The target is a MarR family transcriptional regulator from Methylobacterium, and the binder is a 79-residue minibinder.

Target sequence: MKPLSTASEPLAVHGGADEPSPALRLATFMPYRLNVLATVISEGLAQLYAERFLLDIPGWRVLATIGEFGEITAKSIGQHAHMNKVKVSRAVADLEARGWIERQQNPDDMRESFLTLTVEGQRNYREIVPLAHSYEARLRANLNEQEQQIFDLVIDKILASVSARETHEK

Starting binder, the first template: MKIEELLEKFLDLLYDYGWSFPDAISYFFKEMKKAGVSYDEAEKALFQFLIFFFEIDSPVEAERFLEVIREVRKEIEKQ

Every structure and every change in binding described here comes from a structure prediction model's calculations; none of it is a laboratory measurement.

Round 1 tests D12N, in the first helix of the binder. The predicted effect is negative, so the template stays as it is. In the template, Asp12 forms a salt bridge with Lys85, a residue on a target helix. Asn12 is similar in size but has no charge, and the model does not settle on a position for it against the target. The likely reason is the missing negative charge: an amide is still polar, but it cannot form a salt bridge with a lysine.

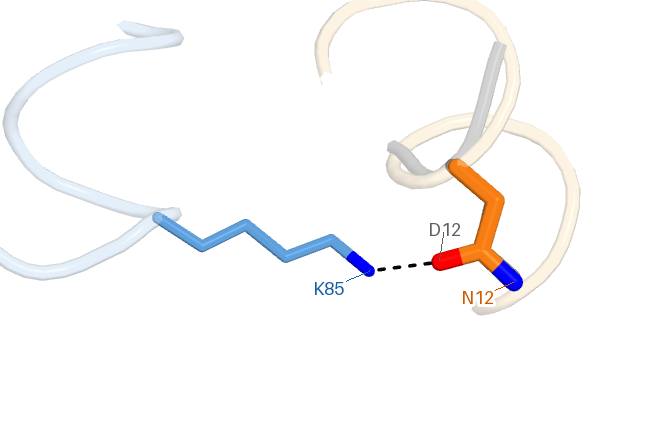
Close-up of D12N, with the old side chain in gray, the new one in orange and the target's Lys85 in blue. Throughout, dashed lines are the polar contacts of just the one model drawn; the text counts only contacts that most of the models share.

Round 2 combines L14Q and D16E in the first helix with F54W at the end of the third. Predicted binding is stronger, and the triple mutant becomes the template. Before the change, Leu14 makes only marginal contact with Ala74 and Ser89 of the target, and Gln14 makes equally marginal contact with Ala93 and Arg103. Asp16 forms a salt bridge with Lys85, whereas the longer Glu16 forms one with Lys75. Phe54 lies against Val86, Ser89 and Arg90; Trp54 leaves Val86, keeps the other two and adds Ala93, while the backbone hydrogen bond from position 54 to Arg90 is kept. The larger aromatic surface of tryptophan may help, but the three mutations arrive together and their shares cannot be separated.

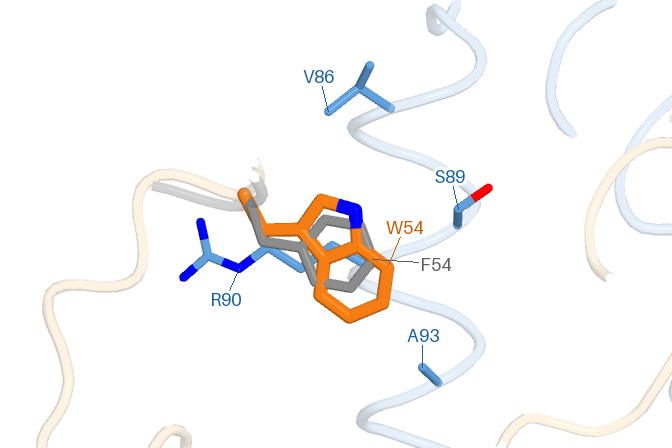
Close-up of F54W, with the target's Val86, Ser89, Arg90 and Ala93 drawn.

Round 3 makes a single mutation, E55L, in the loop after the third helix. It is predicted to weaken binding by a large margin, and the template is kept. The backbone of Glu55 hydrogen-bonds to the target's Arg90, and no steady placement is predicted for Leu55. That contact does not involve the side chain, so it cannot by itself explain the loss. One possibility is that replacing an acid with a greasy side chain is unfavorable so close to a positively charged arginine.

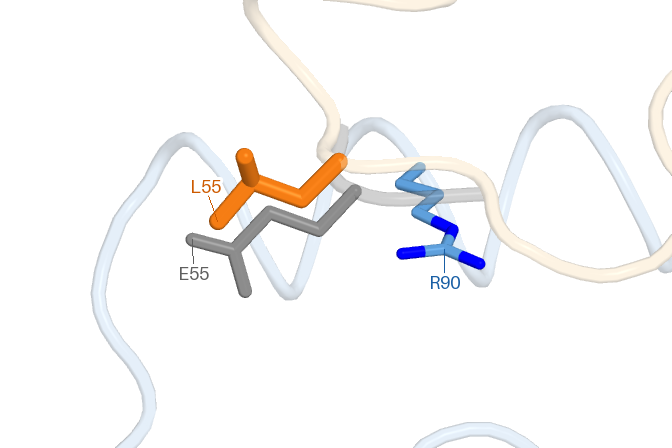
Close-up of E55L, with the target's Arg90 drawn.

Round 4 brings together E16D in the first helix and V60I and E61R in the fourth. The predicted effect is strongly negative, and the template does not change. Glu16 holds its salt bridge with Lys75, and Val60 just reaches Leu54 in a target loop. Glu61 pairs with Arg90 and also lies against Asp94, with Asp56 nearby as a second like charge. None of the three new side chains is placed with confidence. E61R reverses a charge and would set arginine near Arg90, a plausible source of repulsion, though the round does not separate it from the other two mutations.

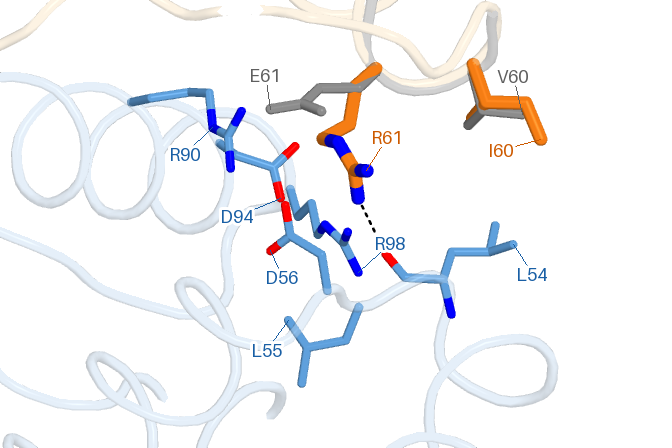
Close-up of E61R and V60I, with the target's Leu54, Leu55, Asp56, Arg90, Asp94 and Arg98 drawn.

Round 5 is I56L, in the same loop as Glu55. Predicted binding is weaker, and the template stands. Ile56 rests against Arg90 of the target, while Leu56 has no reliable position in the model. The two side chains have the same number of carbons and are equally nonpolar, so the difference probably lies in shape: isoleucine branches right beside the backbone, and leucine branches one carbon further out.

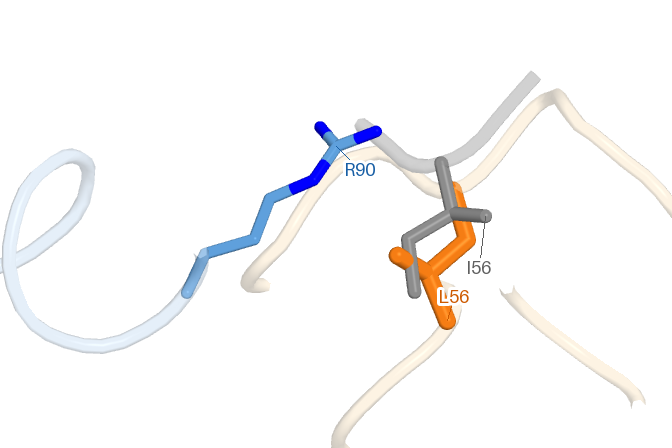
Close-up of I56L, with the target's Arg90 drawn.

Round 6 joins E16V in the first helix, G18A in the loop that follows it and R64K in the fourth helix. The combination is predicted to weaken binding severely, and the template is retained. Glu16 forms the salt bridge with Lys75, which an uncharged valine cannot replace. The backbone of Gly18 hydrogen-bonds to Arg103 and Ser113, both on target strands. Arg64 pairs with Asp94 and lies along Ala97 and Arg98, although Arg98 carries the same charge. The model is unsure of all three replacements. Loss of the acid at position 16 is a reasonable suspect, but the blame cannot be divided from this round alone.

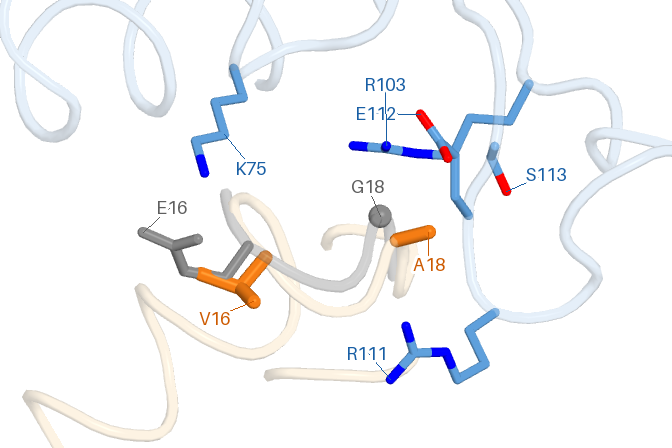
Close-up of G18A and E16V, with the target's Lys75, Arg103, Arg111, Glu112 and Ser113 drawn.

Round 7 takes E16Q in the first helix together with F65L and V68L in the fourth. The predicted effect is negative, and large, so the template carries on unchanged. Glu16 again starts from its salt bridge with Lys75, Phe65 covers Ala93 and Asp94, and Val68 sits against Ala97. After the change, no contact at these three positions is predicted with confidence. Glutamine is nearly the size of glutamate but lacks its charge, and leucine lacks the flat ring of phenylalanine. Either could contribute, and the data do not say which matters more.

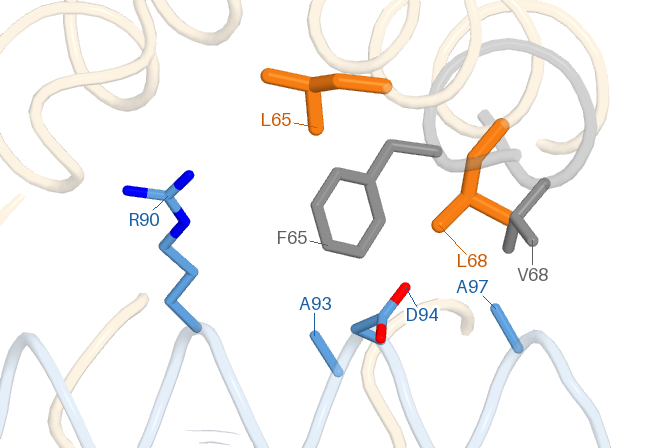
Close-up of F65L and V68L, with the target's Arg90, Ala93, Asp94 and Ala97 drawn.

Round 8 tests R64K by itself. Predicted binding is weaker, and the template remains. Arg64 has its salt bridge with Asp94 and its packing on Ala97 and Arg98; Lys64 keeps the positive charge, yet its pose is uncertain. Charge alone therefore seems insufficient here. Arginine's larger, flatter end group may suit this surface better than lysine's small amine. The result also shows that R64K is unfavorable without the two mutations that accompany it in round 6.

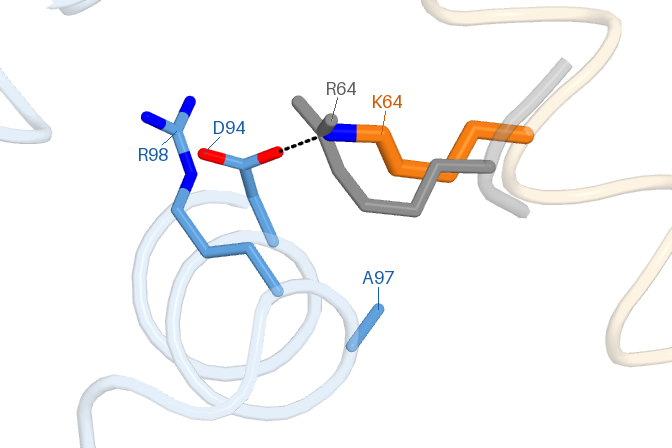
Close-up of R64K, with the target's Asp94, Ala97 and Arg98 drawn.

Round 9 groups S20N, just before the second helix, with F21I at the start of that helix and V60A in the fourth. The set is predicted to weaken binding, and the template is not replaced. Ser20 has only light contact with Glu96 and Arg103, and Val60 has little more than a touch on Leu54. Phe21 does more, packing against Ala93. The model offers no dependable position for any of the new residues. Losing the aromatic ring at position 21 is the likeliest cause, given how little the other two contribute, but this remains a guess.

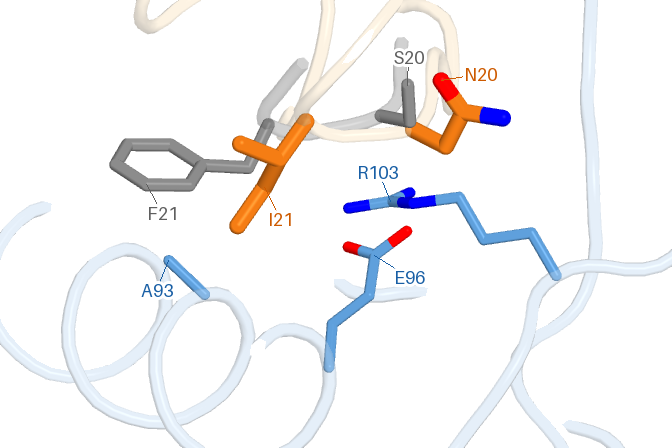
Close-up of F21I and S20N, with the target's Ala93, Glu96 and Arg103 drawn.

Round 10 is the single mutation Y15W, in the middle of the first helix. Predicted binding is much stronger, and Trp15 enters the template. Tyr15 lies across Ala74, Lys75, Lys85 and Val88 on the target's helices, and Trp15 packs on the same four residues. The list of contacts does not change, so it cannot account for the gain. A plausible reading is that the larger aromatic surface of tryptophan covers the same patch more fully.

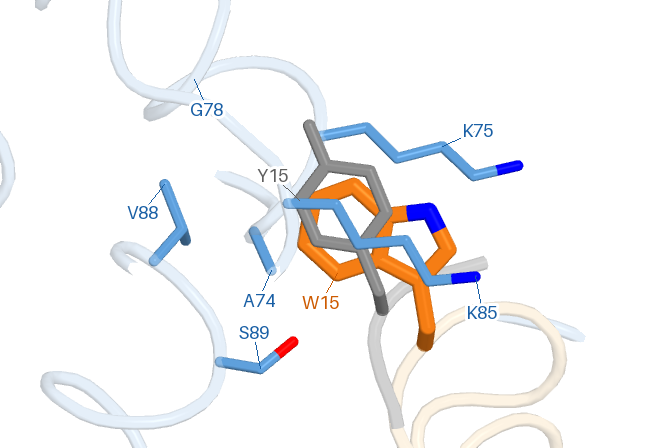
Close-up of Y15W, with the target's Ala74, Lys75, Gly78, Lys85, Val88 and Ser89 drawn.

Round 11 puts Q14M in the first helix, F53W in the third and V68T in the fourth. The predicted effect is strongly negative, and the template holds. Gln14 only grazes Ala93 and Arg103, Phe53 packs on Val86, and Val68 sits against Ala97. None of the replacements has a trustworthy pose. Threonine is close to valine in size but more polar, which may suit the contact with Ala97 less well. Tryptophan at position 53 may simply be too bulky. Neither idea is tested separately.

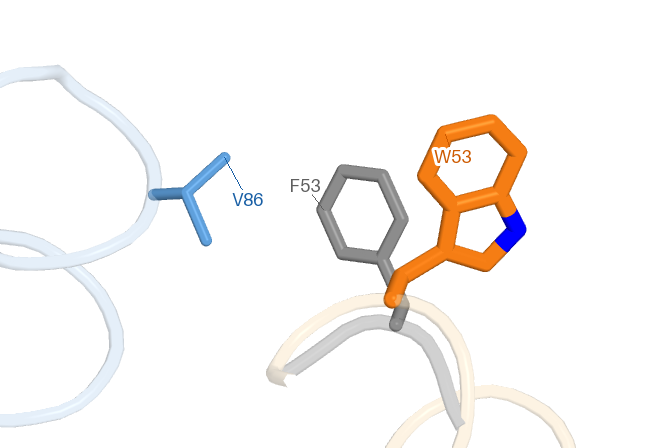
Close-up of F53W, with the target's Val86 drawn.

Round 12 returns to position 64 with R64Q alone. It is predicted to weaken binding greatly, and the template keeps Arg64. Glutamine is shorter than arginine and uncharged, so it cannot maintain the salt bridge with Asp94, and its placement is unclear. The predicted loss is larger than with lysine in round 8, which fits the view that the positive charge matters here and that arginine's shape adds to it.

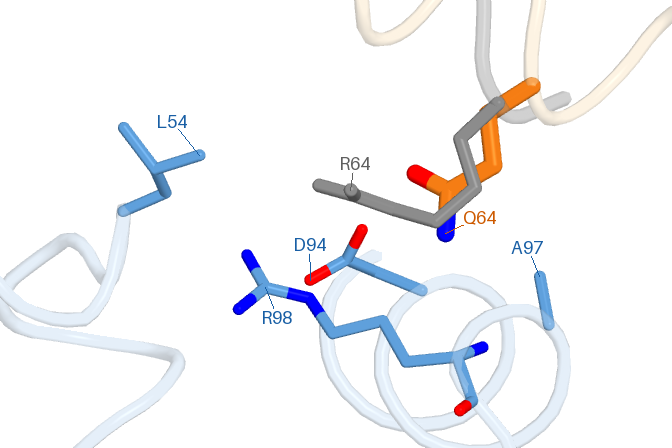
Close-up of R64Q, with the target's Leu54, Asp94, Ala97 and Arg98 drawn.

Round 13 is I56M, in the loop that faces Arg90. The predicted effect is negative and large, and Ile56 stays in the template. Methionine is nonpolar, like isoleucine, but unbranched and more flexible, and the model cannot fix its position. With leucine also unfavorable in round 5, a greasy side chain alone does not seem to be enough; the compact, branched shape of isoleucine appears to matter.

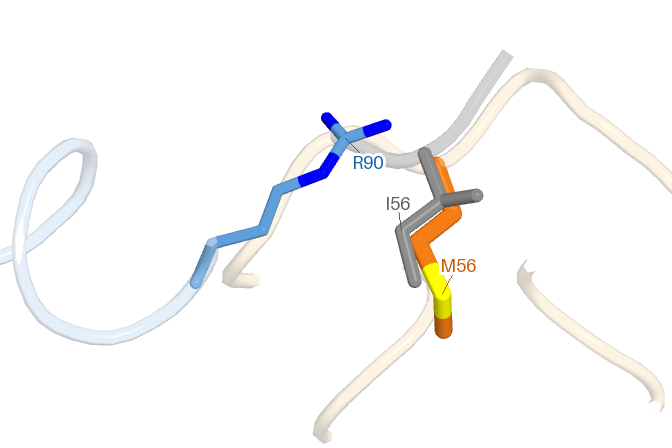
Close-up of I56M, with the target's Arg90 drawn.

Round 14 combines D12E in the first helix, W19Y in the loop after it and F53K in the third helix. Predicted binding is stronger, and all three mutations enter the template. By this point Asp12 only brushes Lys85, and Glu12 has no lasting contact with the target. The backbone at position 19 hydrogen-bonds to Arg103 with either side chain. Phe53 packs on Val86, but Lys53 scarcely reaches it, and the backbone of Gly18 loses its bond to Arg103. The contacts shrink if anything, so they do not explain the gain. Lysine may be more comfortable than phenylalanine where a side chain is largely exposed to water, but the three effects cannot be told apart.

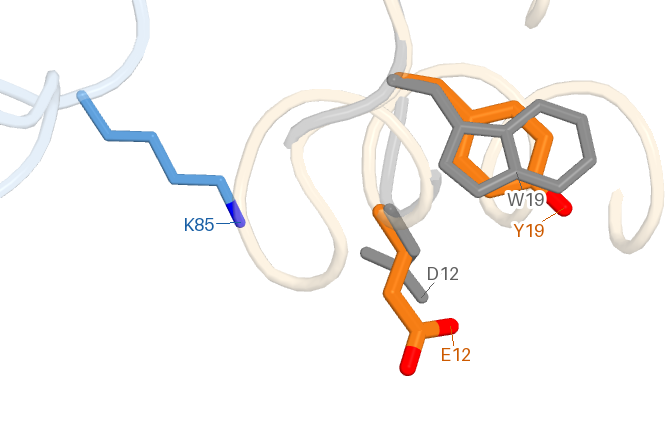
Close-up of W19Y and D12E, with the target's Lys85 drawn.

Round 15 joins F21L in the second helix, W54Q in the third and E61F in the fourth. The predicted effect is strongly negative, and the template is left alone. Phe21 packs on Ala93. Trp54 covers Ser89, Arg90 and Ala93, and its backbone bonds to Arg90. Glu61 forms a salt bridge with Arg90. Confidence in all three positions disappears. The set removes two aromatic rings and one negative charge, each a credible loss, with no way to rank them.

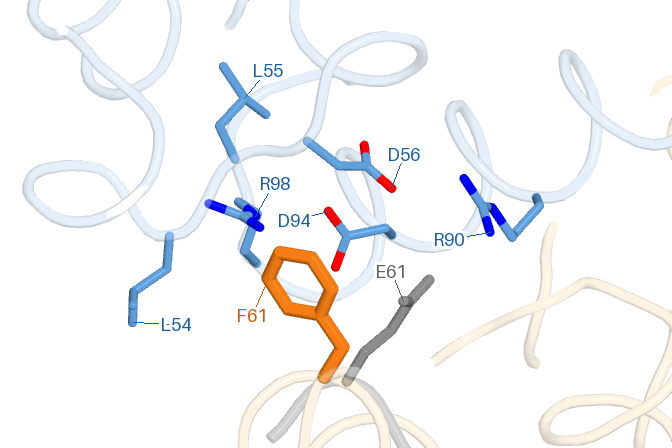
Close-up of E61F, with the target's Leu54, Leu55, Asp56, Arg90, Asp94 and Arg98 drawn.

The best design is therefore the template set in round 14, which is predicted to bind far more strongly than the starting binder. It carries D12E, L14Q, Y15W, D16E, W19Y, F53K and F54W.

Best design: MKIEELLEKFLELQWEYGYSFPDAISYFFKEMKKAGVSYDEAEKALFQFLIFKWEIDSPVEAERFLEVIREVRKEIEKQ

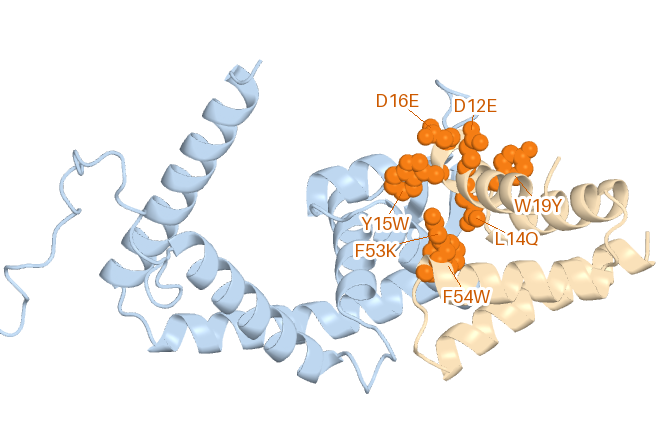
The whole complex, with the target in pale blue, the binder in pale orange and the side chains that differ from the starting binder shown as orange spheres.

Taken together, the predictions favor a binder that lays aromatic side chains on the target's helices and places charges opposite their partners. The clearest single gain is tryptophan at position 15, over Ala74, Lys75, Lys85 and Val88. Tryptophan at position 54, over Ser89, Arg90 and Ala93, appears in a favorable combination, and phenylalanines at 21 and 65 supply further contacts around Ala93. Their replacements are unfavorable only in mixed sets, so the case for them is weaker.

Arg90 is a hub. Ile56 packs on it, and both leucine and methionine fail there when tested alone. Glu61 and Asp57 form salt bridges with it, and Glu55 bonds to it through its backbone; E55L alone is strongly unfavorable, for reasons the contacts leave open. At position 64 the predictions favor arginine, facing Asp94: lysine is worse and glutamine worse still. An acid at position 16 suits Lys75, though every test there includes other mutations. At position 12, losing the charge is unfavorable in the starting binder, while glutamate is accepted later as part of a set.

The edge of the interface is more tolerant. Position 53 takes lysine within a favorable set, despite giving up its packing on Val86. The predictions advise against removing charges that face a charged partner, trimming aromatic rings over Ala93, or assuming that one greasy side chain can stand in for another. They also caution that a longer list of contacts does not always mean stronger predicted binding.